# Fitting a helical minibinder to a PALP domain

The surface covered by this binder centers on a helix of the target, where small side chains lie between larger aromatic and aliphatic ones. A second helix borders it on one side, and a loop with several hydrophobic residues runs along the other. The target is a tryptophan synthase beta chain-like PALP domain-containing protein from Bacteroidota, and the sequence used may be just one domain of it.

Target sequence: MSSLNSKSLKKGIICSSASNHAQGVAYACNKLNVKGIIYMPITTPLQKIDQVNYFGKKSIEIILTGNTYDGAQQAAMAHSIESNIEFINPFDDLKVIEGPATVGM

Starting binder, 83 residues: MSEEEQEELFEKILDLAEKIMEDFDEEYIEQIYKLMGEDKQGKLKEVIDDYIKKLKDGDLSISSKIYFLTEIMAIAFEEENNQ

Folding the sequences together gives this model.
């Protein structure tokens, strides 16, 4: 129970977002002292990047890749799978995913 | 609103989310709904209900807590552009 806290923090979390969602993730990571890796497309306005950094402070790392949101998201998901770091999906996407799993079994 | 006022609001939201996570007092839930505004209450209710379901299933993991808090804050930030 006292647990392996260094391992249990899971190398942090990963998300992809260039919207205000990323600011919320960054804010939470900072307050919880959890590392957050935030993928954004290379076209993300500098002002958005600055805002995410402002809220995330030292707890986050921003990775710019992909020409579109989908490209950045694909890179984030690949990183999550390869490194076994948890991917945090926007909840709007999750409400669709939850339905089939509940009904199917 | 000023940057300072916005940060104070977000700190209140996160504090309430942590209290909801630890003690499902309806007063905390009503307070966070009031701070978030009406257009976000549907999403907020879904996130809270999902976390309650995880707790009923015995999931007390740090991952589930981080997910809950990050989604609450994402909703708080996302209202303006995610339509």
């Amino acid at each position: 129970m006292s647990s392996l806290n260094s391992k249990s923090l899971k190398k942090g979390i990963i998300c992809s977002s260039a919207s205000n969602h990323a600011q919320g993730v960054a804010y939470a990571c900072n307050k919880l002292n959890v590392k957050g890796i935030i993928y954004m497309p290379i076209t993300t306005p500098l002002q958005k990047i600055d805002q995410v950094n402002y809220f995330g402070k030292k707890s986050i790392e921003i990775i710019l890749t992909g020409n579109t949101y989908d490209g950045a998201q694909q890179a984030a998901m690949a990183h999550s799978i390869e490194s076994n770091i948890e991917f945090i999906n926007p909840f709007d996407d999750l409400k669709v995913i939850e339905g089939p799993a509940t009904v199917g079994m | 609103m000023s940057e300072e006022e916005q940060e104070e609001l977000f700190e209140k939201i996160l504090d309430l989310a942590e209290k909801i996570m630890e003690d499902f007092d309806e007063e905390y839930i009503e307070q966070i709904y009031k701070l978030m505004g009406e257009d976000k209450q549907g999403k907020l209710k879904e996130v809270i209900d999902d976390y309650i379901k995880k707790l009923k299933d015995g999931d007390l993991s740090i991952s589930s807590k981080i997910y809950f808090l990050t989604e609450i804050m994402a909703i708080a930030f996302e209202e303006e552009n995610n339509q």

All structures and outcomes here are computed rather than measured, so real binding may behave differently.

At the start, the binder's fourth helix lies along the target from Asn20 to Val34 and reaches the target loop between Glu86 and Phe91. The binder's first helix meets target Tyr27, Lys31 and Tyr54. Each step mutates the parent, meaning the best design so far, and is judged against it. Mutations are always in the binder.

## The central helix and the loop around target Phe91

Step 1 makes Thr70Ala, which is expected to help. In the binder's fourth helix, threonine rests against target Ala28, whereas alanine sits against Gly24 and Val25. Glycine has no side chain, so a small partner plausibly lets the two helices nest more comfortably. The mutation comes alone and earns the credit, and Ala70 is carried forward.

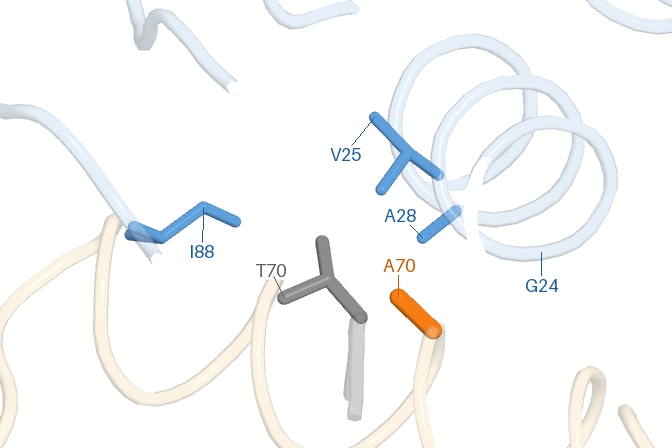
Thr70Ala, with the old side chain in gray, the new one in orange, and target Gly24, Val25, Ala28 and Ile88 in blue. In every panel, a dashed line is a polar contact in that particular model; some don't hold up in repeat predictions, and the text doesn't count them.

Step 2 combines Glu46Gln, Glu71Gln and Glu78His, and the calculation strongly disfavors it. Binder Glu71 hydrogen-bonds to target His21 and the backbone of Phe91, while glutamine only grazes His21. Binder residue 46 also loses target Phe91, and residue 78 stays marginal. The lost hydrogen bonds are a likely cost, though their effect is not isolated.

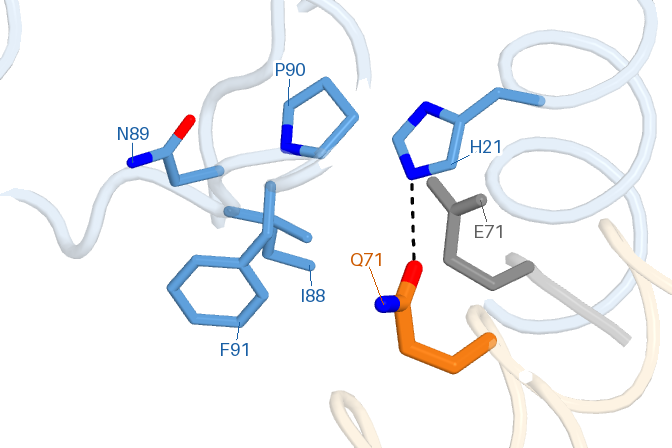
Glu71Gln beside target His21, Asn89, Pro90 and Phe91.

In step 3, Asp50Asn, Glu71Leu and Phe77Asn together are expected to hurt. The binder shifts, and its Leu71 meets target Asp93 and Leu94 without the former hydrogen bonds. Binder Phe77 covers target Asn20, Gln23 and Tyr27, but the smaller, polar asparagine merely brushes Gln23. Binder residue 50 makes no lasting contact in either form.

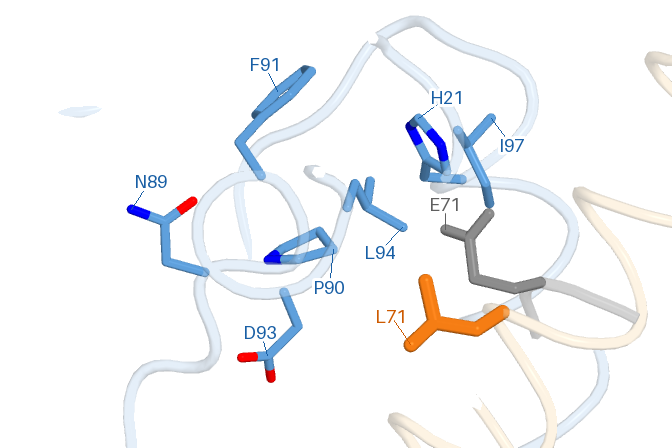
Glu71Leu with target His21, Phe91, Asp93 and Leu94.

Val47Gly, Asp50Tyr and Glu71Ile make up step 4, which is heavily disfavored. The binder can no longer be placed reliably, so only the old contacts offer clues. Its Val47 and Glu71 both touch target Phe91 in the parent. Glycine removes a side chain and may loosen the third helix, while isoleucine cannot supply the hydrogen bonds of glutamate.

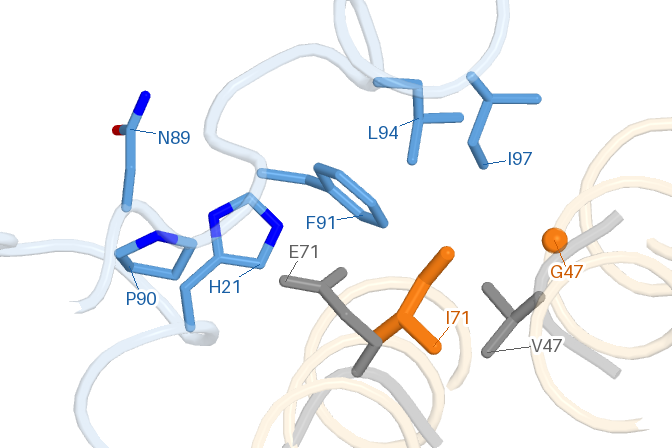
Glu71Ile and Val47Gly with target His21, Pro90, Phe91 and Leu94.

Step 5 introduces Asp50Trp, Ile62Trp and Phe77Ser, a set disfavored by the calculation. Binder Trp50 reaches target Phe91, and residue 62 trades target Val34 for Ile13 and Glu86. Binder Ser77 keeps target Asn20 and hydrogen-bonds to Gln23, but gives up Tyr27. Binder Ile66 also loses target Cys29 and Leu32, so the new contacts may not repay the lost hydrophobic ones.

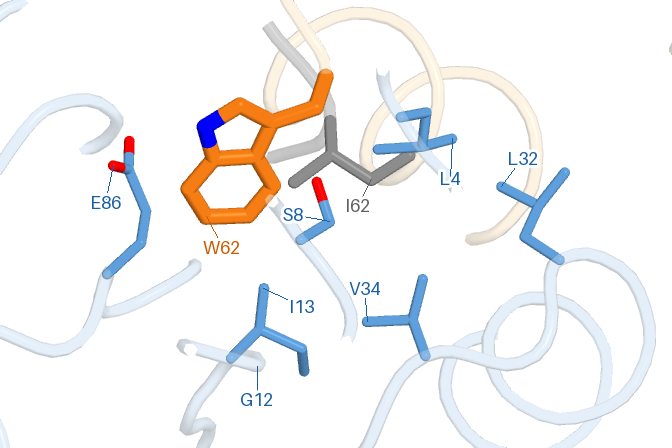
Ile62Trp near target Ile13, Val34 and Glu86.

## The flanks of the central helix

Step 6 brings Leu14Phe, Glu46Met and Ser63Phe, and the calculation favors it. In the binder's first helix, Phe14 keeps target Tyr27 and Lys31 and adds Ala28 and Leu32. Binder Met46 lies along target Phe91 and Lys95. Binder Phe63 gives up serine's hydrogen bond to target Glu86 but spreads across Ser8, Leu9, Ile13 and Glu86. Broader nonpolar coverage probably explains the shared gain, and all three mutations join the parent.

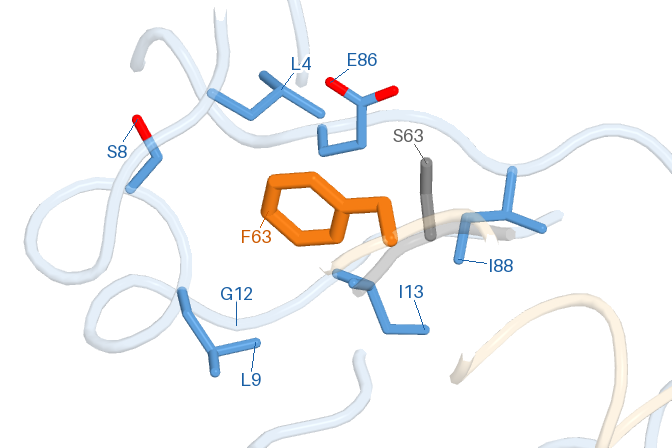
Ser63Phe with target Ser8, Leu9, Ile13 and Glu86.

Lys53Leu, Tyr67Phe and Phe77Trp, in step 7, are expected to hurt. Without its hydroxyl, binder residue 67 still touches the target loop but loses its hydrogen bond to the Phe91 backbone. Binder Trp77 gains target Gln51 while leaving Gly24 and Tyr27, suggesting that the larger ring fits the helix less well. Binder residue 53 has no steady partner before or after.

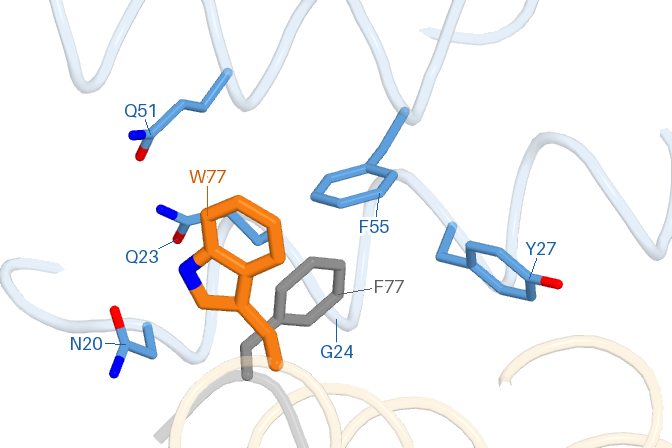
Phe77Trp among target Gln23, Gly24, Tyr27, Gln51 and Phe55.

Step 8 makes Ile66Phe, Leu69Asn and Glu71Tyr, and is favored by the calculation. Where binder Ile66 touches only target Val34, phenylalanine spans a hydrophobic patch of Ile13, Ala28, Cys29, Val34 and Ile88. Binder Tyr71 stays against target Phe91 and replaces glutamate's hydrogen bonding with a bond to the Asn89 backbone. Binder Asn69 remains beside target Leu32, and binder Tyr67 now hydrogen-bonds to target Glu86. This design becomes the parent.

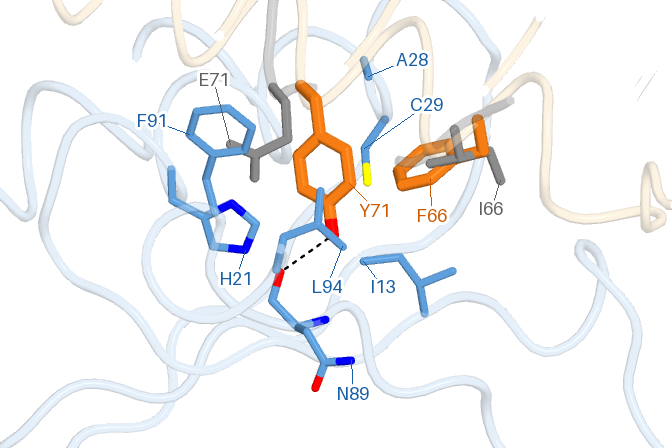
Ile66Phe and Glu71Tyr with target Ile13, Ala28, Cys29, Asn89 and Phe91.

Step 9 is Phe66Met alone, and it is expected to hurt badly. Methionine retains target Ala28 and Cys29 but loses Ile13, Val34 and Ile88. This isolates the importance of binder Phe66. Hydrophobicity alone seems insufficient here, and a broad, rigid ring may be what bridges the target's helix, strand and loop.

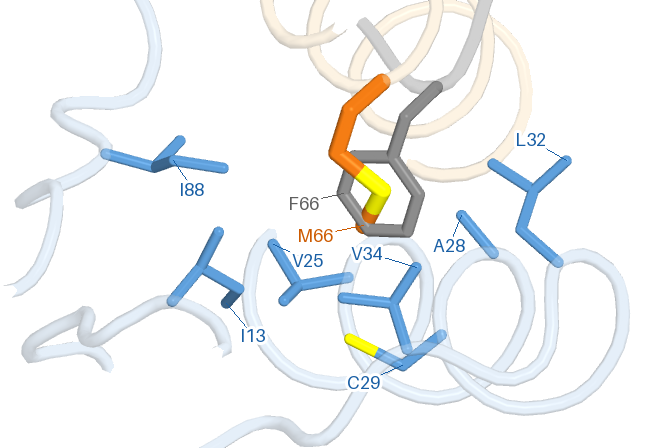
Phe66Met amid target Ile13, Ala28, Cys29, Val34 and Ile88.

With Met46Tyr, Asp49Glu and Phe77Trp, step 10 is strongly disfavored. Binder Trp77 again loses target Gly24 and Tyr27. On the binder's third helix, residue 46 moves from target Lys95 and Gly99 to Ile97, Val47 leaves target Phe91, and Lys43 loses a salt bridge to target Asp92. Binder residue 49 forms no stable contact either way, so suspicion falls on the two bulky replacements.

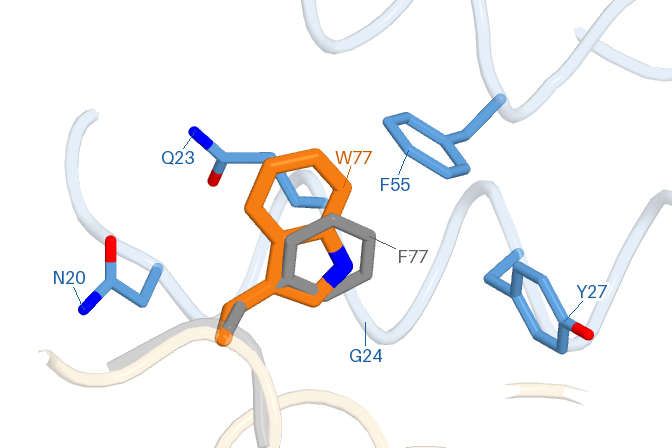
Phe77Trp beside target Asn20, Gln23, Gly24, Tyr27 and Phe55.

Step 11 pairs Glu11Lys with Ala70Thr, and the pair is expected to hurt. Binder residue 11 keeps its backbone hydrogen bond to target Tyr27, and residue 70 stays on target Val25, so their own contacts do not explain the result. Elsewhere, the salt bridge to target Asp92 and the contact of binder Asn69 with target Leu32 disappear. The outcome agrees with step 1, although the charge reversal could contribute.

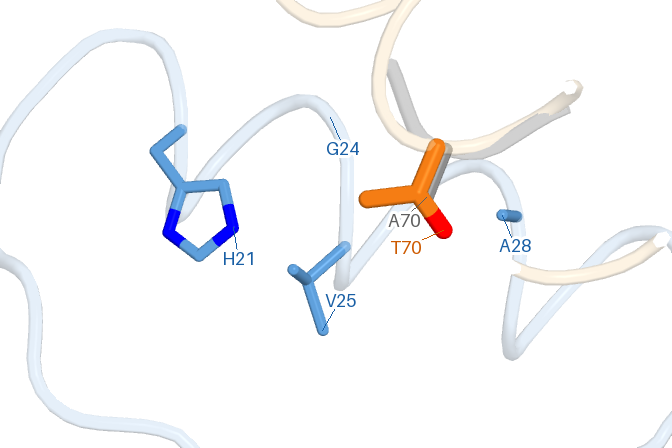
Ala70Thr facing target His21, Gly24, Val25 and Ala28.

In step 12, Phe14Gln, Ile62Leu and Phe66Leu are sharply disfavored by the calculation. No dependable arrangement of the complex emerges. Binder Ile62 is peripheral in the parent, but Phe14 covers target Tyr27, Lys31 and Leu32, and Phe66 fills the neighboring hydrophobic patch. Removing both rings probably takes away too much support.

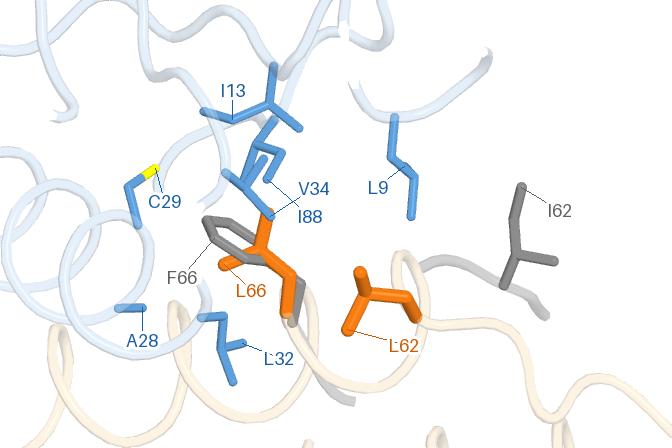
Phe66Leu and Ile62Leu with target Leu9, Ile13, Cys29, Val34 and Ile88.

## The rim of the site and the face around target Tyr27

Step 13 carries Met46Arg, Asn69Leu and Met73Ala, which are expected to hurt considerably. Binder Arg46 leaves target Lys95 and Gly99 and only skims Leu94, perhaps because a positive charge sits poorly near lysine. Binder Ala73 keeps target Gly24 but loses Tyr27, while residue 69 touches target Leu32 as before. The first helix also sheds contacts, so the cause may be spread out.

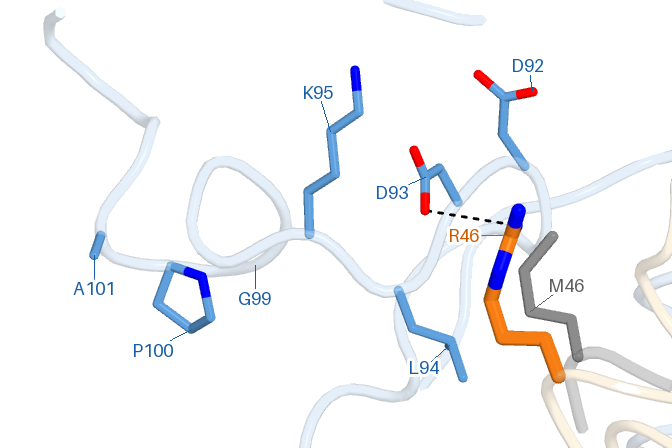
Met46Arg near target Asp92, Leu94, Lys95 and Gly99.

Glu11Tyr and Phe63Asn follow in step 14, and the calculation disfavors them. Binder Phe63 covers target Lys7, Ser8, Leu9 and Glu86, of which asparagine holds only Leu9. Binder Tyr11 loses the backbone hydrogen bond to target Tyr27 and makes only glancing contact. Either loss could account for the result.

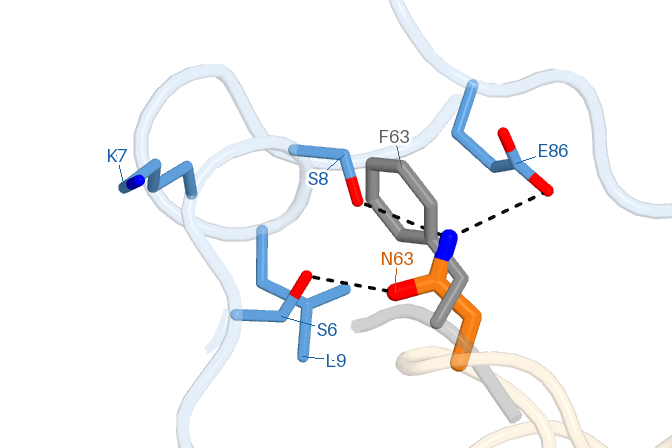
Phe63Asn with target Lys7, Ser8, Leu9 and Glu86.

Step 15 makes Phe14Met, Met73Ala and Phe77Met, and comes out roughly neutral. Binder residues 14 and 73 each retain only target Tyr27, while binder Met77 holds target Gln23, Gly24 and Phe55. A salt bridge between binder Glu18 and target Lys31 may offset some lost contact. Flexible methionine appears to be a passable substitute for these two rings in this combination, but the parent is unchanged.

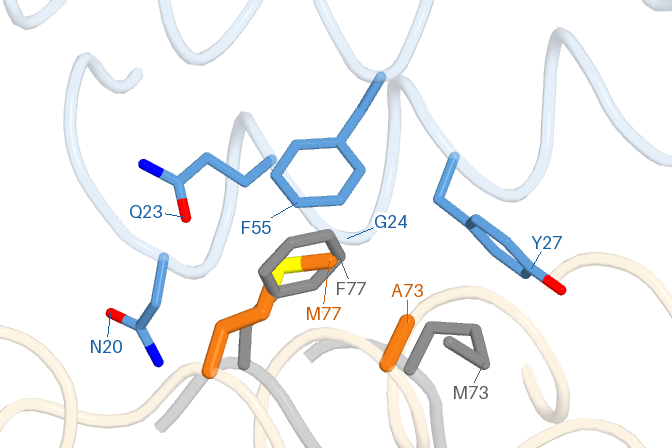
Phe77Met and Met73Ala with target Gln23, Gly24, Tyr27 and Phe55.

Gln6Arg, Glu11Asp and Tyr67Asp, in step 16, are strongly disfavored. Binder Tyr67 lies against target Glu86 and Ile88 and hydrogen-bonds to Glu86 and the Phe87 backbone. Aspartate scarcely reaches Ile88 and may be repelled by Glu86. Binder Asp11 gains a hydrogen bond to target Tyr27 and a salt bridge to Lys31, which fail to rescue the design. Binder residue 6 stays at the fringe of target Phe55.

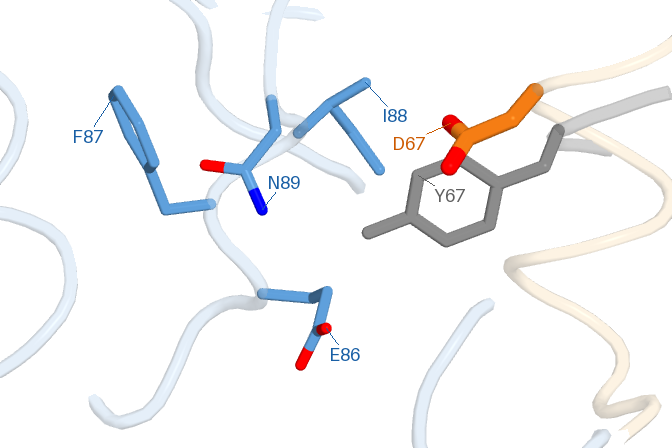
Tyr67Asp beside target Glu86, Phe87, Ile88 and Asn89.

Step 17 combines Phe10Met and Ala74Gly, and is expected to help. Binder Met10 keeps target Tyr27 but lets go of Phe55. Binder Ala74 only brushes target Asn20, His21 and Gly24, whereas glycine forms a backbone hydrogen bond to Asn20. Removing the methyl group may allow a closer approach, though neither mutation is tested alone. Both pass into the parent.

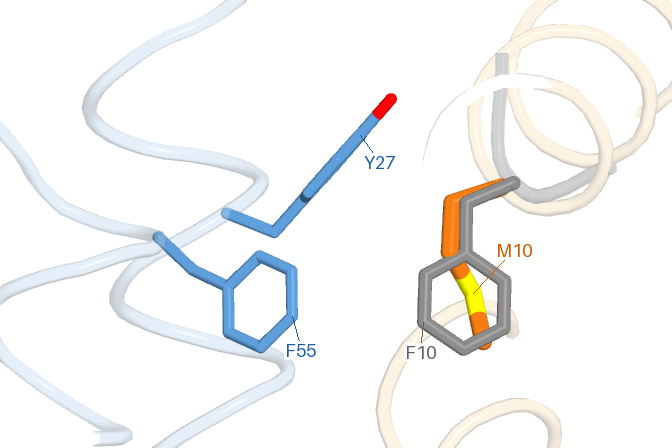
Phe10Met with target Tyr27 and Phe55.

Step 18 introduces Tyr67His and Ala70Leu, which are expected to hurt greatly. Binder His67 keeps target Ile88 but loses tyrosine's hydrogen bonds, and binder Leu70 extends from target Val25 to Ile88. The binder moves, and its Phe66 comes away from target Ala28, Cys29 and Ile88. Leucine may be wedging the helices apart, consistent with the earlier preference for alanine over threonine.

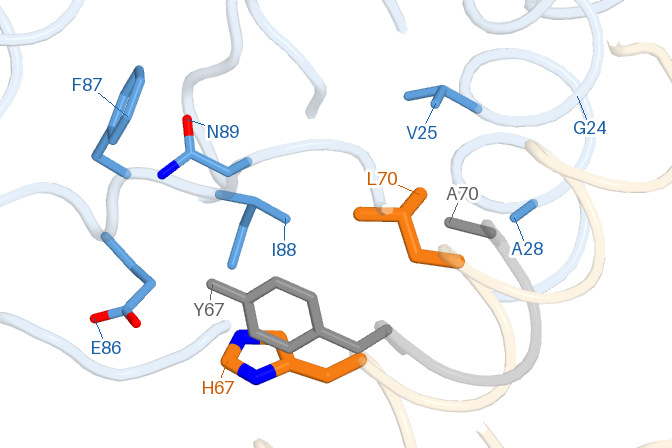
Tyr67His and Ala70Leu with target Val25, Ala28, Glu86 and Ile88.

## The interface as a whole

The best design is the one made in step 17. The calculation favors it strongly over the start and models its interface with confidence. It carries Phe10Met, Leu14Phe, Glu46Met, Ser63Phe, Ile66Phe, Leu69Asn, Thr70Ala, Glu71Tyr and Ala74Gly.

Final binder: MSEEEQEELMEKIFDLAEKIMEDFDEEYIEQIYKLMGEDKQGKLKMVIDDYIKKLKDGDLSIFSKFYFNAYIMGIAFEEENNQ

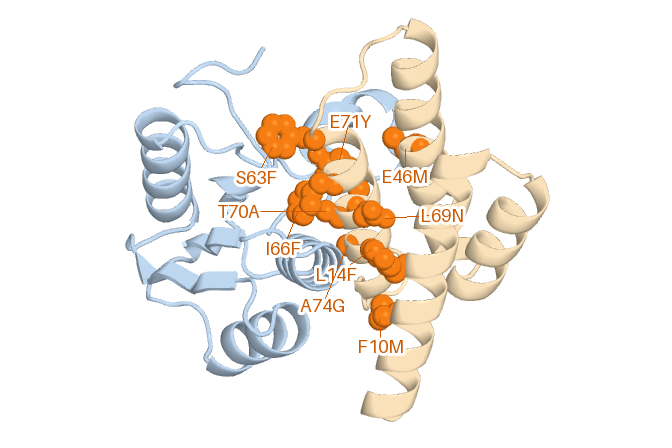
The whole final complex, with the target in pale blue, the binder in pale orange, and side chains that differ from the start as orange spheres.

The predictions favor a fourth helix with small residues facing the target's central helix and aromatic ones reaching outward. The clearest evidence comes from single mutations, which support alanine at binder position 70, against target Val25, and phenylalanine at 66, in the patch around target Ile13, Cys29 and Ile88. Glycine at binder position 74 fits the same pattern, with less direct support.

Along the target loop from Glu86 to Phe91, the favored side chains combine surface contact with hydrogen bonding, as binder Tyr67 and Tyr71 do. Around the edges, the predictions favor nonpolar coverage from binder Phe14, Met46, Phe63 and Phe77, with methionine apparently tolerated at 14 and 77. These preferences come from grouped mutations and are less certain.

The changes to avoid, by the same predictions, are added bulk at binder position 70, loss of the ring at 63 or 66, and replacements at 67 or 71 that give up hydrogen bonds to the loop. Tryptophan or small polar residues at 77, and arginine or tyrosine at 46, also appear only in disfavored designs.